Side-chain swaps in a nanobody against an HPr domain-containing protein

The starting design is a 125-residue nanobody (VHH): QVQLQESGGGLVQAGGSLRLSCAASGRTSSISAMGWFRQAPGKEREFVATISWSGGSTYYTDSVKGRFTISRDNAKNTVYLQMNSLKPDDTAVYYCAARIIEKGGPPEYLVGEYWGQGTQVTVSS

Its target is an HPr domain-containing protein, or possibly one domain of it: MGSDESRYRCPLRIVNRLGLHARAAARFATAAGEYEAEVTVHFGGHSANGKSIMGLMMLAAGQGSDLELVIEGADAEQALESIQALVADGFGEAD

All structures and binding changes here are computed predictions, not experimental observations. Numbering runs sequentially along each chain and follows no antibody scheme.

The nanobody sits across a strand and a helix of the target. In CDR3, Y109 makes backbone hydrogen bonds with strand residues R7 and R9, and V111 does so with R9. Binder I101, Y109 and V111 gather around target Y8, L110 lies against R9, and E108 forms salt bridges with R7 and R9. Along the helix, binder R99 meets Q84, framework residues F37 and F47 cover A88, Y59 rests on A85, and both Y59 and T61 hydrogen-bond to D89. Each variant is built on the best design so far, and its swaps carry forward only if it improves on that design.

1. In the presence of S52T, predicted binding to the target is diminished. In CDR2, S52 only grazes target E81. Threonine, with its extra methyl group, packs against that glutamate, and binder R99 gains a salt bridge to it as well. Both look like gains, so the contacts don't explain the loss. Serine stays.

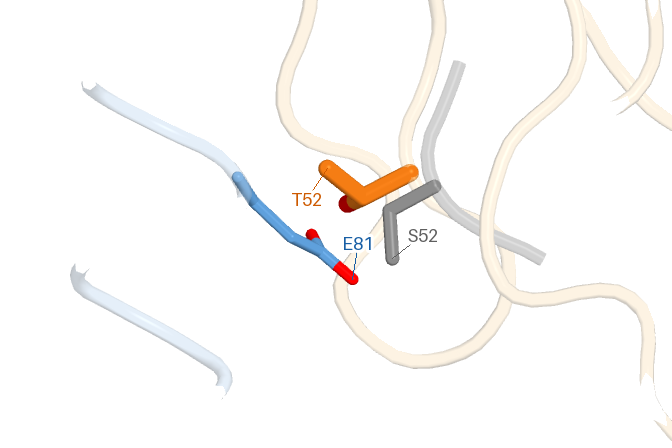
S52T beside target E81, with the old side chain in gray, the new one in orange and the target in blue. Only one of the repeated predictions is pictured each time, with dashes for its possible hydrogen bonds; the discussion ignores those that don't recur across predictions.

2. Next is I101Y, which is predicted to bind far more weakly than the starting design. I101 in CDR3 lies against target Y8, while the tyrosine variant has no reliable pose to read contacts from. A large ring with a polar tip may simply not fit where the aliphatic side chain does.

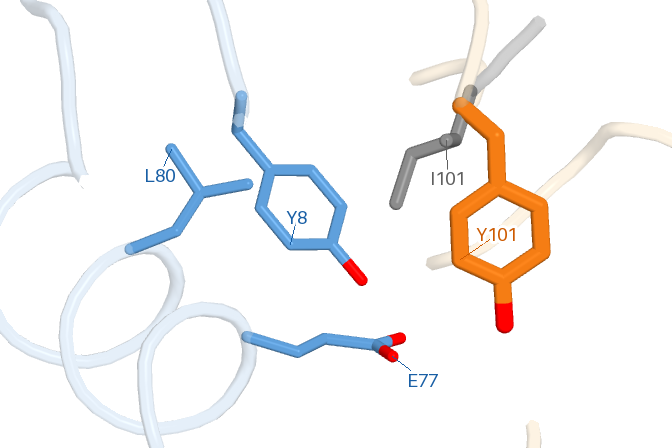
I101Y laid onto the earlier design's pose, with target Y8, E77 and L80.

3. With T50S, the binder is expected to bind less tightly. T50 in CDR2 makes only marginal contact with target A85, and the serine variant cannot be placed with confidence. The lost methyl group might help support the binder's own surface, but the contacts offer no clear reason.

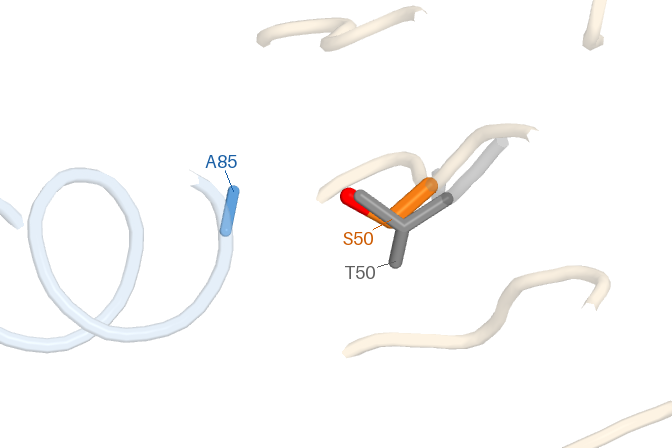
T50S shown with target A85.

4. In the presence of S32Y, modelled binding is enhanced. The small CDR1 serine hardly reaches target E81, whereas tyrosine lies against L80 and E81 and hydrogen-bonds to Q84. The likely benefit is that it spans a gap to the helix, offering both a ring for packing and a hydroxyl for a polar partner. S32Y is carried forward.

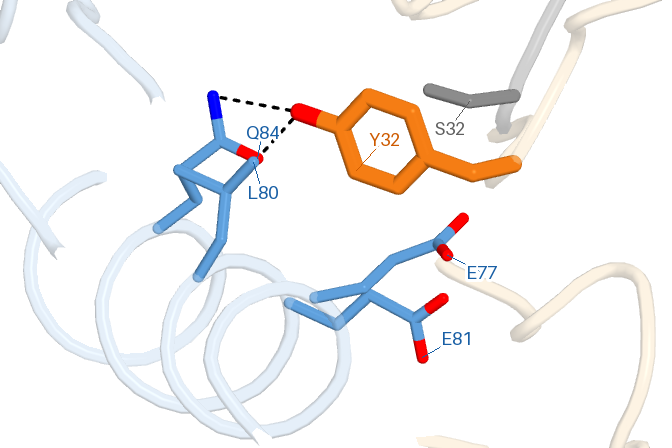
S32Y with target E77, L80, E81 and Q84.

5. The P107N variant is predicted to bind more strongly than the best design so far. P107 in CDR3 just brushes target R7, and asparagine makes a backbone hydrogen bond with it. Binder E108 meanwhile gives up its salt bridge to R7 and its packing on R9. Removing the proline ring may let the loop settle along the strand well enough to outweigh those losses. P107N is kept alongside S32Y.

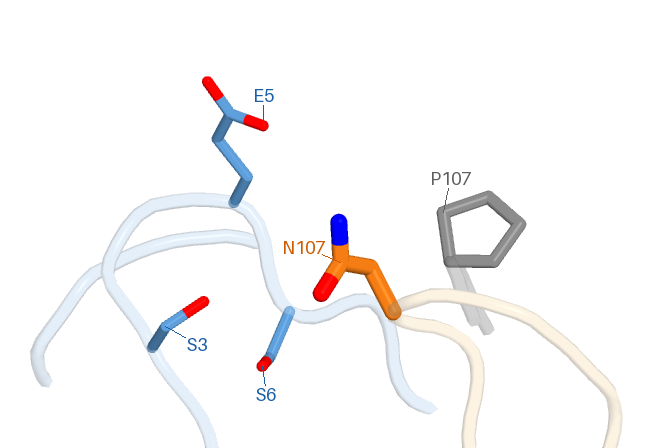
P107N with target S3, E5 and S6.

6. With R99H, the binder is expected to bind much less tightly. R99, near the start of CDR3, rests against target Q84, and histidine keeps only a trace of that contact. A short, rigid ring probably cannot match the reach of arginine's flexible chain, and it also lacks a dependable positive charge.

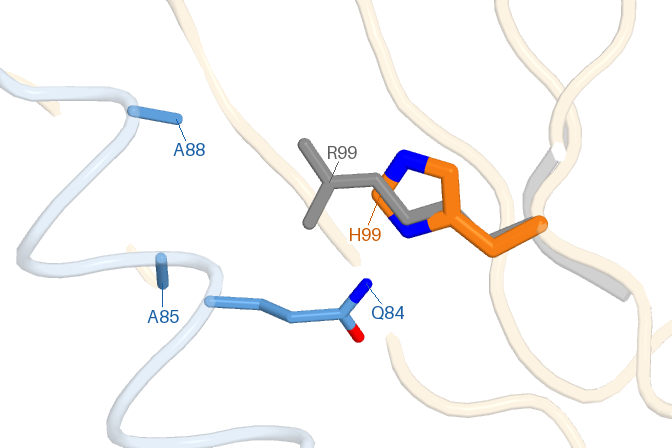
R99H with target Q84, A85 and A88.

7. In the presence of E108W, predicted binding is greatly diminished. E108 in CDR3 holds a salt bridge with target R9. Tryptophan instead packs against Y8 and makes backbone hydrogen bonds with R7 and R9, and the binder shifts. Binder Y32 trades its hydrogen bond to Q84 for bonds to the backbone of E77 and E81, and S52 gains packing on E81, while F37 leaves A88 and I101 leaves E77. The new strand contacts seem to come at the expense of the fit on the helix.

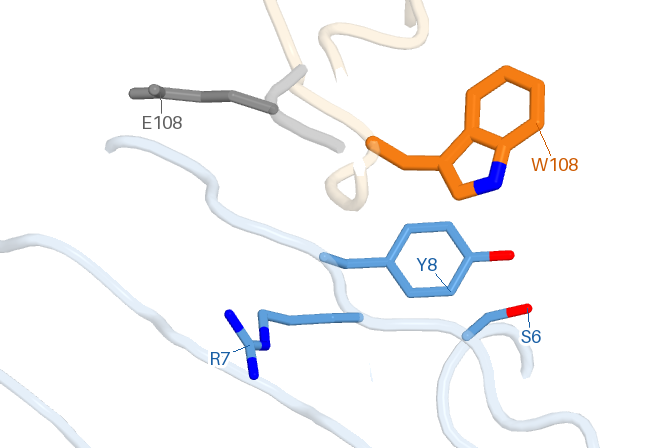
E108W with target S6, R7 and Y8, the old binder laid onto the new pose.

8. The Y32S/G104R variant is computed to bind far more weakly than the best design so far. It removes the tyrosine that contacts target L80, E81 and Q84, and puts arginine at a CDR3 position with no stable contact. No trustworthy pose results. Undoing a helpful swap plausibly hurts, and added positive charge may suit the arginine-bearing strand poorly, but the two effects can't be separated.

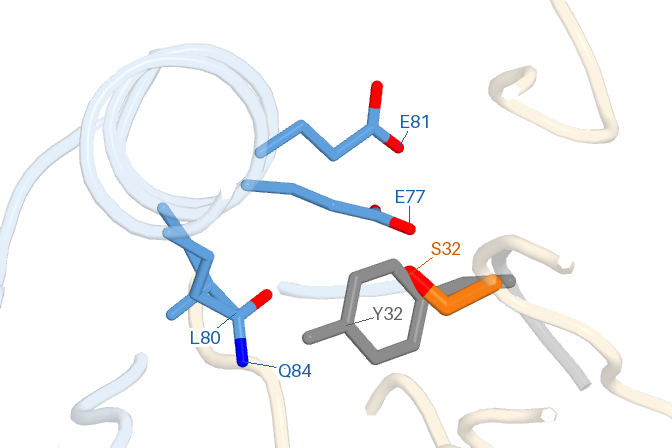
Y32S laid onto the earlier design's pose, with target E77, L80, E81 and Q84.

9. With I101L/G104E, the binder is expected to bind more tightly. Both swaps are in CDR3. Leucine keeps isoleucine's packing on target Y8 but drops its contact with E77. Where glycine had no lasting partner, E104 forms a salt bridge with target R9, and binder E108 loses its own bridge to that arginine. Position 104 may be the better place from which to meet the charge, though neither swap is tested alone. Both are carried forward.

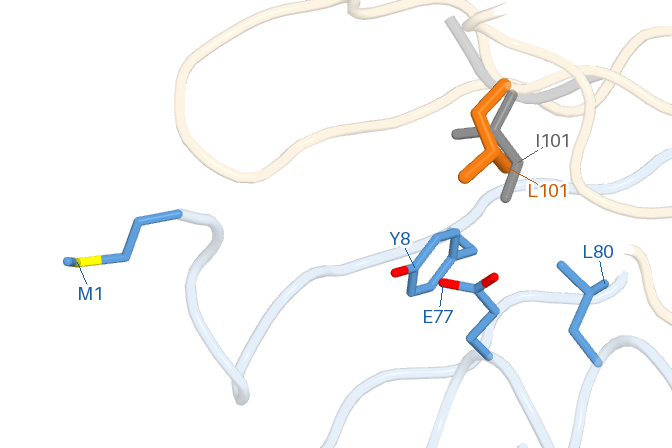
I101L with target M1, Y8, E77 and L80.

10. In the presence of E104K/Y109R, modelled binding falls sharply. Before the swaps, E104 pairs with target R9, while Y109 lies against S6 and Y8 and bonds to the backbone of R7 and R9. Neither new residue holds a steady contact, the binder moves, and its S52 loses a hydrogen bond to target E81. Repulsion from the strand's arginines and loss of the aromatic ring could each contribute.

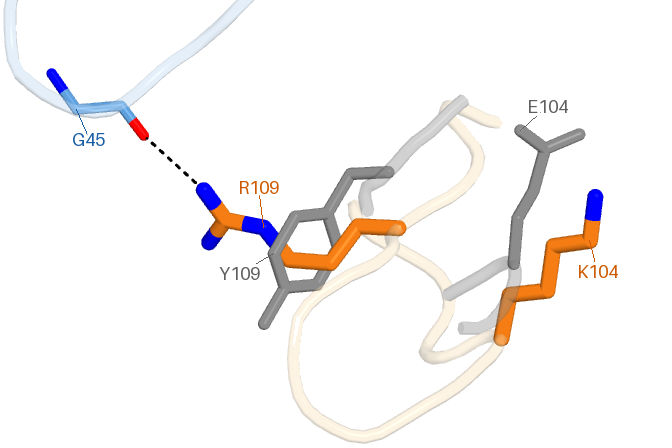
E104K/Y109R with target G45, the old binder laid onto the new pose.

11. Next is Y59A/L110D, predicted to bind more weakly than the best design so far. In CDR2, alanine scarcely reaches target A85, which the tyrosine covers. In CDR3, aspartate replaces leucine's packing on target R9 with a salt bridge. The bond from binder S52 to E81 also disappears. Another charge pair apparently doesn't repay the lost packing, although either swap could be responsible.

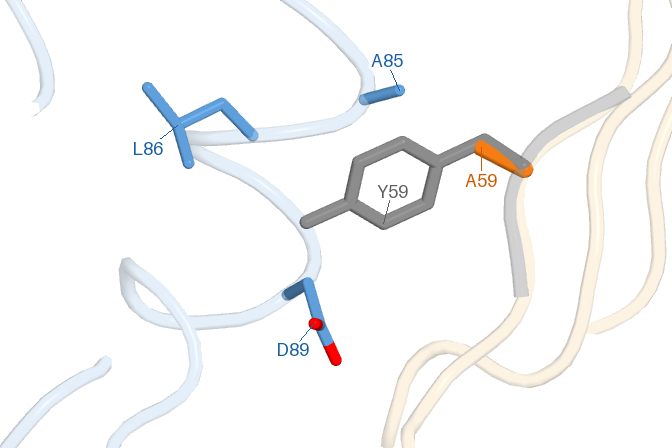
Y59A with target A85, L86 and D89.

12. With E108M, the binder is expected to bind far less tightly. By now E108 only skims target R7, so it might look free to change. Methionine behaves much like tryptophan, packing on Y8 and bonding to the backbone of R7 and R9 in a shifted pose. Binder Y32 and S52 gain contacts with E81, as Y109 does with R9, but Y32 loses its bond to Q84, and R99 and F37 lose their packing on Q84 and A88. Again, the cost seems to lie in the displacement.

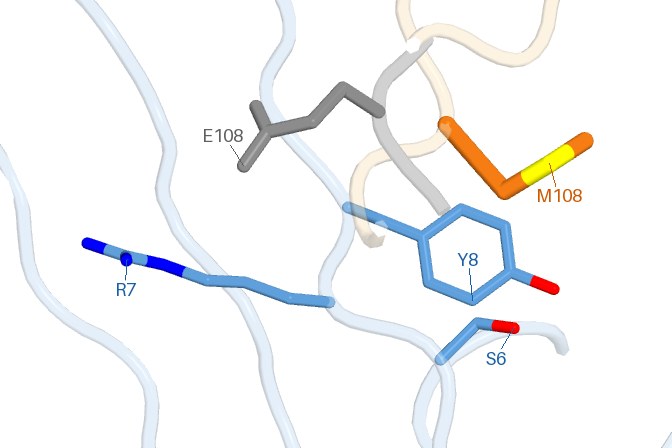
E108M with target S6, R7 and Y8, the old binder laid onto the new pose.

13. In the presence of R99Q, predicted binding is greatly diminished. Glutamine is flexible and polar, yet like histidine it makes only glancing contact with target Q84, where arginine packs. Flexibility alone therefore seems insufficient, which points to arginine's length, its charge or both.

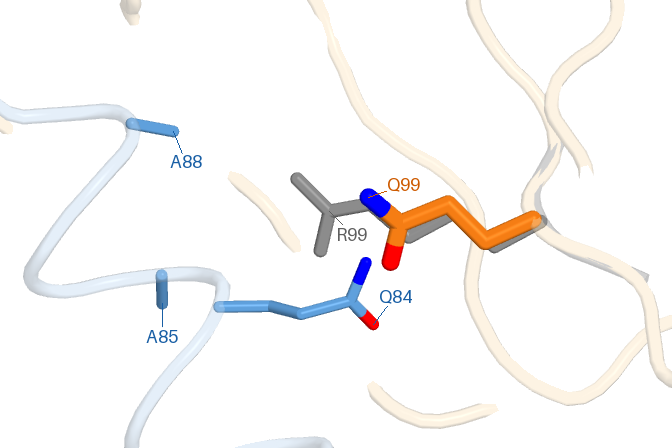
R99Q with target Q84, A85 and A88.

14. The V111N variant is predicted to bind much more weakly than the best design so far. V111 in CDR3 bonds to the backbone of target R9 and packs against C10 and L80, touching both strand and helix. With asparagine, the pose is uncertain. A polar amide is probably a poor match for this nonpolar spot, where it would shed water without finding good hydrogen-bond partners.

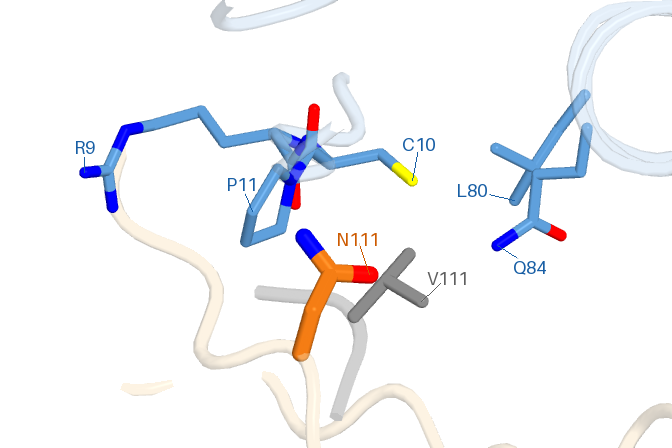
V111N laid onto the earlier design's pose, with target R9, C10, P11, L80 and Q84.

15. With V111Y, the binder is expected to bind much less tightly. Tyrosine preserves the backbone bond to target R9 and the contact with C10, but lies against P11 and Q84 in place of L80. Binder L101 picks up L80, and S52 loses its bond to E81. Taken with the asparagine result, this suggests the site needs a side chain that is compact as well as nonpolar.

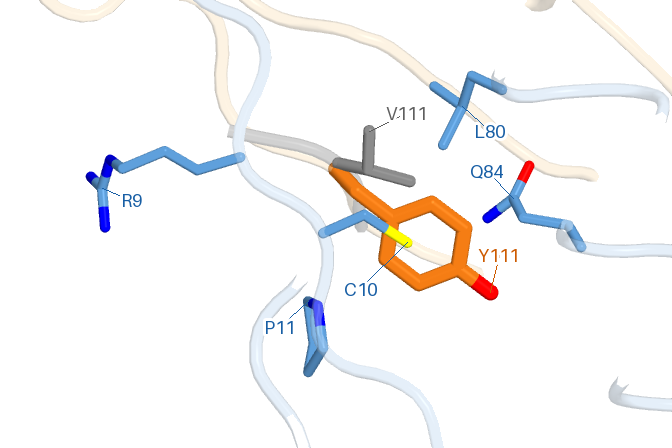
V111Y with target R9, C10, P11, L80 and Q84.

16. In the presence of R99S, computed binding drops steeply. Serine is much shorter than arginine and leaves target Q84 almost untouched. Histidine, glutamine and serine differ in chemistry but all lose the same packing, which supports the idea that reach matters here, without excluding a role for charge.

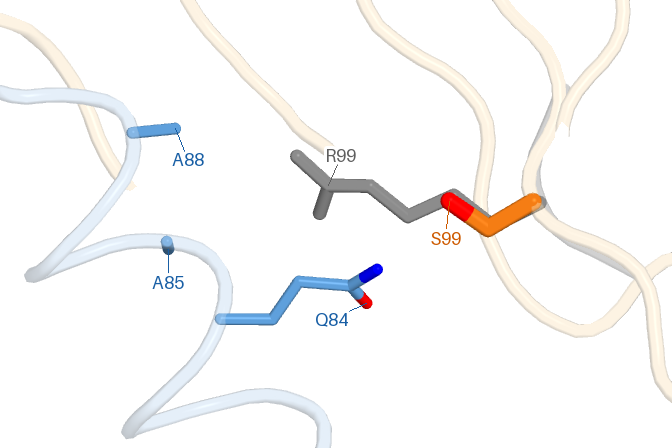
R99S with target Q84, A85 and A88.

17. The E108Y variant is predicted to bind far more weakly than the best design so far. In place of glutamate's faint contact with target R7, tyrosine packs on S6 and Y8 and bonds to the backbone of R7 and R9. The pose shifts, adding packing from binder T50, S52 and Y109. However, E104 loses its salt bridge to R9, and N107 and Y109 lose their backbone bonds to R7. A large hydrophobic residue here seems to seek out Y8 and disturb its neighbors.

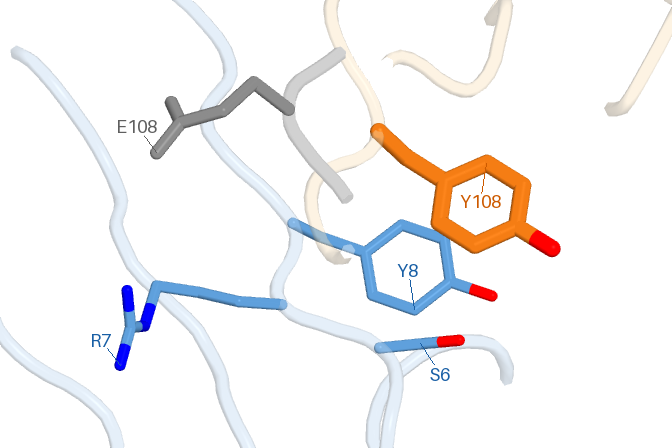
E108Y with target S6, R7 and Y8, the old binder laid onto the new pose.

18. With N107P/E108D, the binder is expected to bind less tightly. Proline packs against target E5 and retains the backbone bond to R7, so that bond doesn't require asparagine. Aspartate turns a marginal contact with R7 into a salt bridge, while binder S52 loses its bond to E81. The local contacts don't explain the decline. It agrees with the earlier preference for N107, but the aspartate may share the blame.

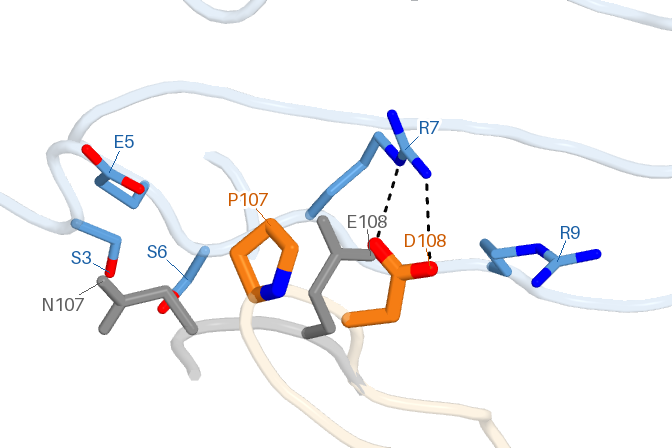
N107P/E108D with target S3, E5, S6, R7 and R9.

The best design overall is variant 9, which carries S32Y/I101L/G104E/P107N: QVQLQESGGGLVQAGGSLRLSCAASGRTSSIYAMGWFRQAPGKEREFVATISWSGGSTYYTDSVKGRFTISRDNAKNTVYLQMNSLKPDDTAVYYCAARILEKEGPNEYLVGEYWGQGTQVTVSS

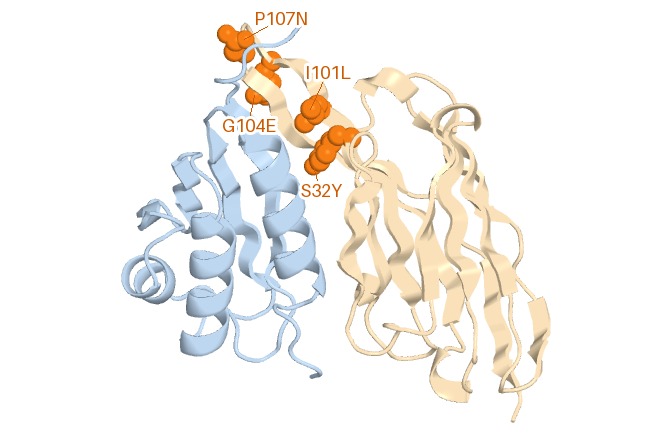
The whole final complex, with the target in pale blue, the binder in pale orange and the side chains that differ from the start as orange spheres.

This design is predicted to bind far better than the starting one, and its interface is modelled with confidence. On the target's strand, the predictions favor a CDR3 that pairs backbone to backbone with R7 and R9 through N107, Y109 and V111. Around that pairing they favor an aromatic Y109 and an aliphatic residue at 101 against target Y8, a compact nonpolar V111 against C10 and L80, and an acidic E104 and nonpolar L110 at R9. The evidence for 104, 109 and 110 comes only from paired swaps.

On the helix, the predictions favor tyrosine at binder position 32, reaching L80, E81 and Q84, and arginine at 99 against Q84. They also favor keeping T50 and S52, the latter hydrogen-bonded to target E81. Binder F37, F47 and Y59 provide aromatic cover for A88 and A85, and T61 bonds to D89, though none of these is tested alone.

The predictions disfavor shorter residues at 99, tyrosine at 101, polar or bulky residues at 111 and, more tentatively, positive charge at 104 or 109. They also disfavor large hydrophobic residues at 108, which gain contacts of their own but shift the binder and break others. This target appears to reward swaps that add contact while leaving the binder seated on both strand and helix.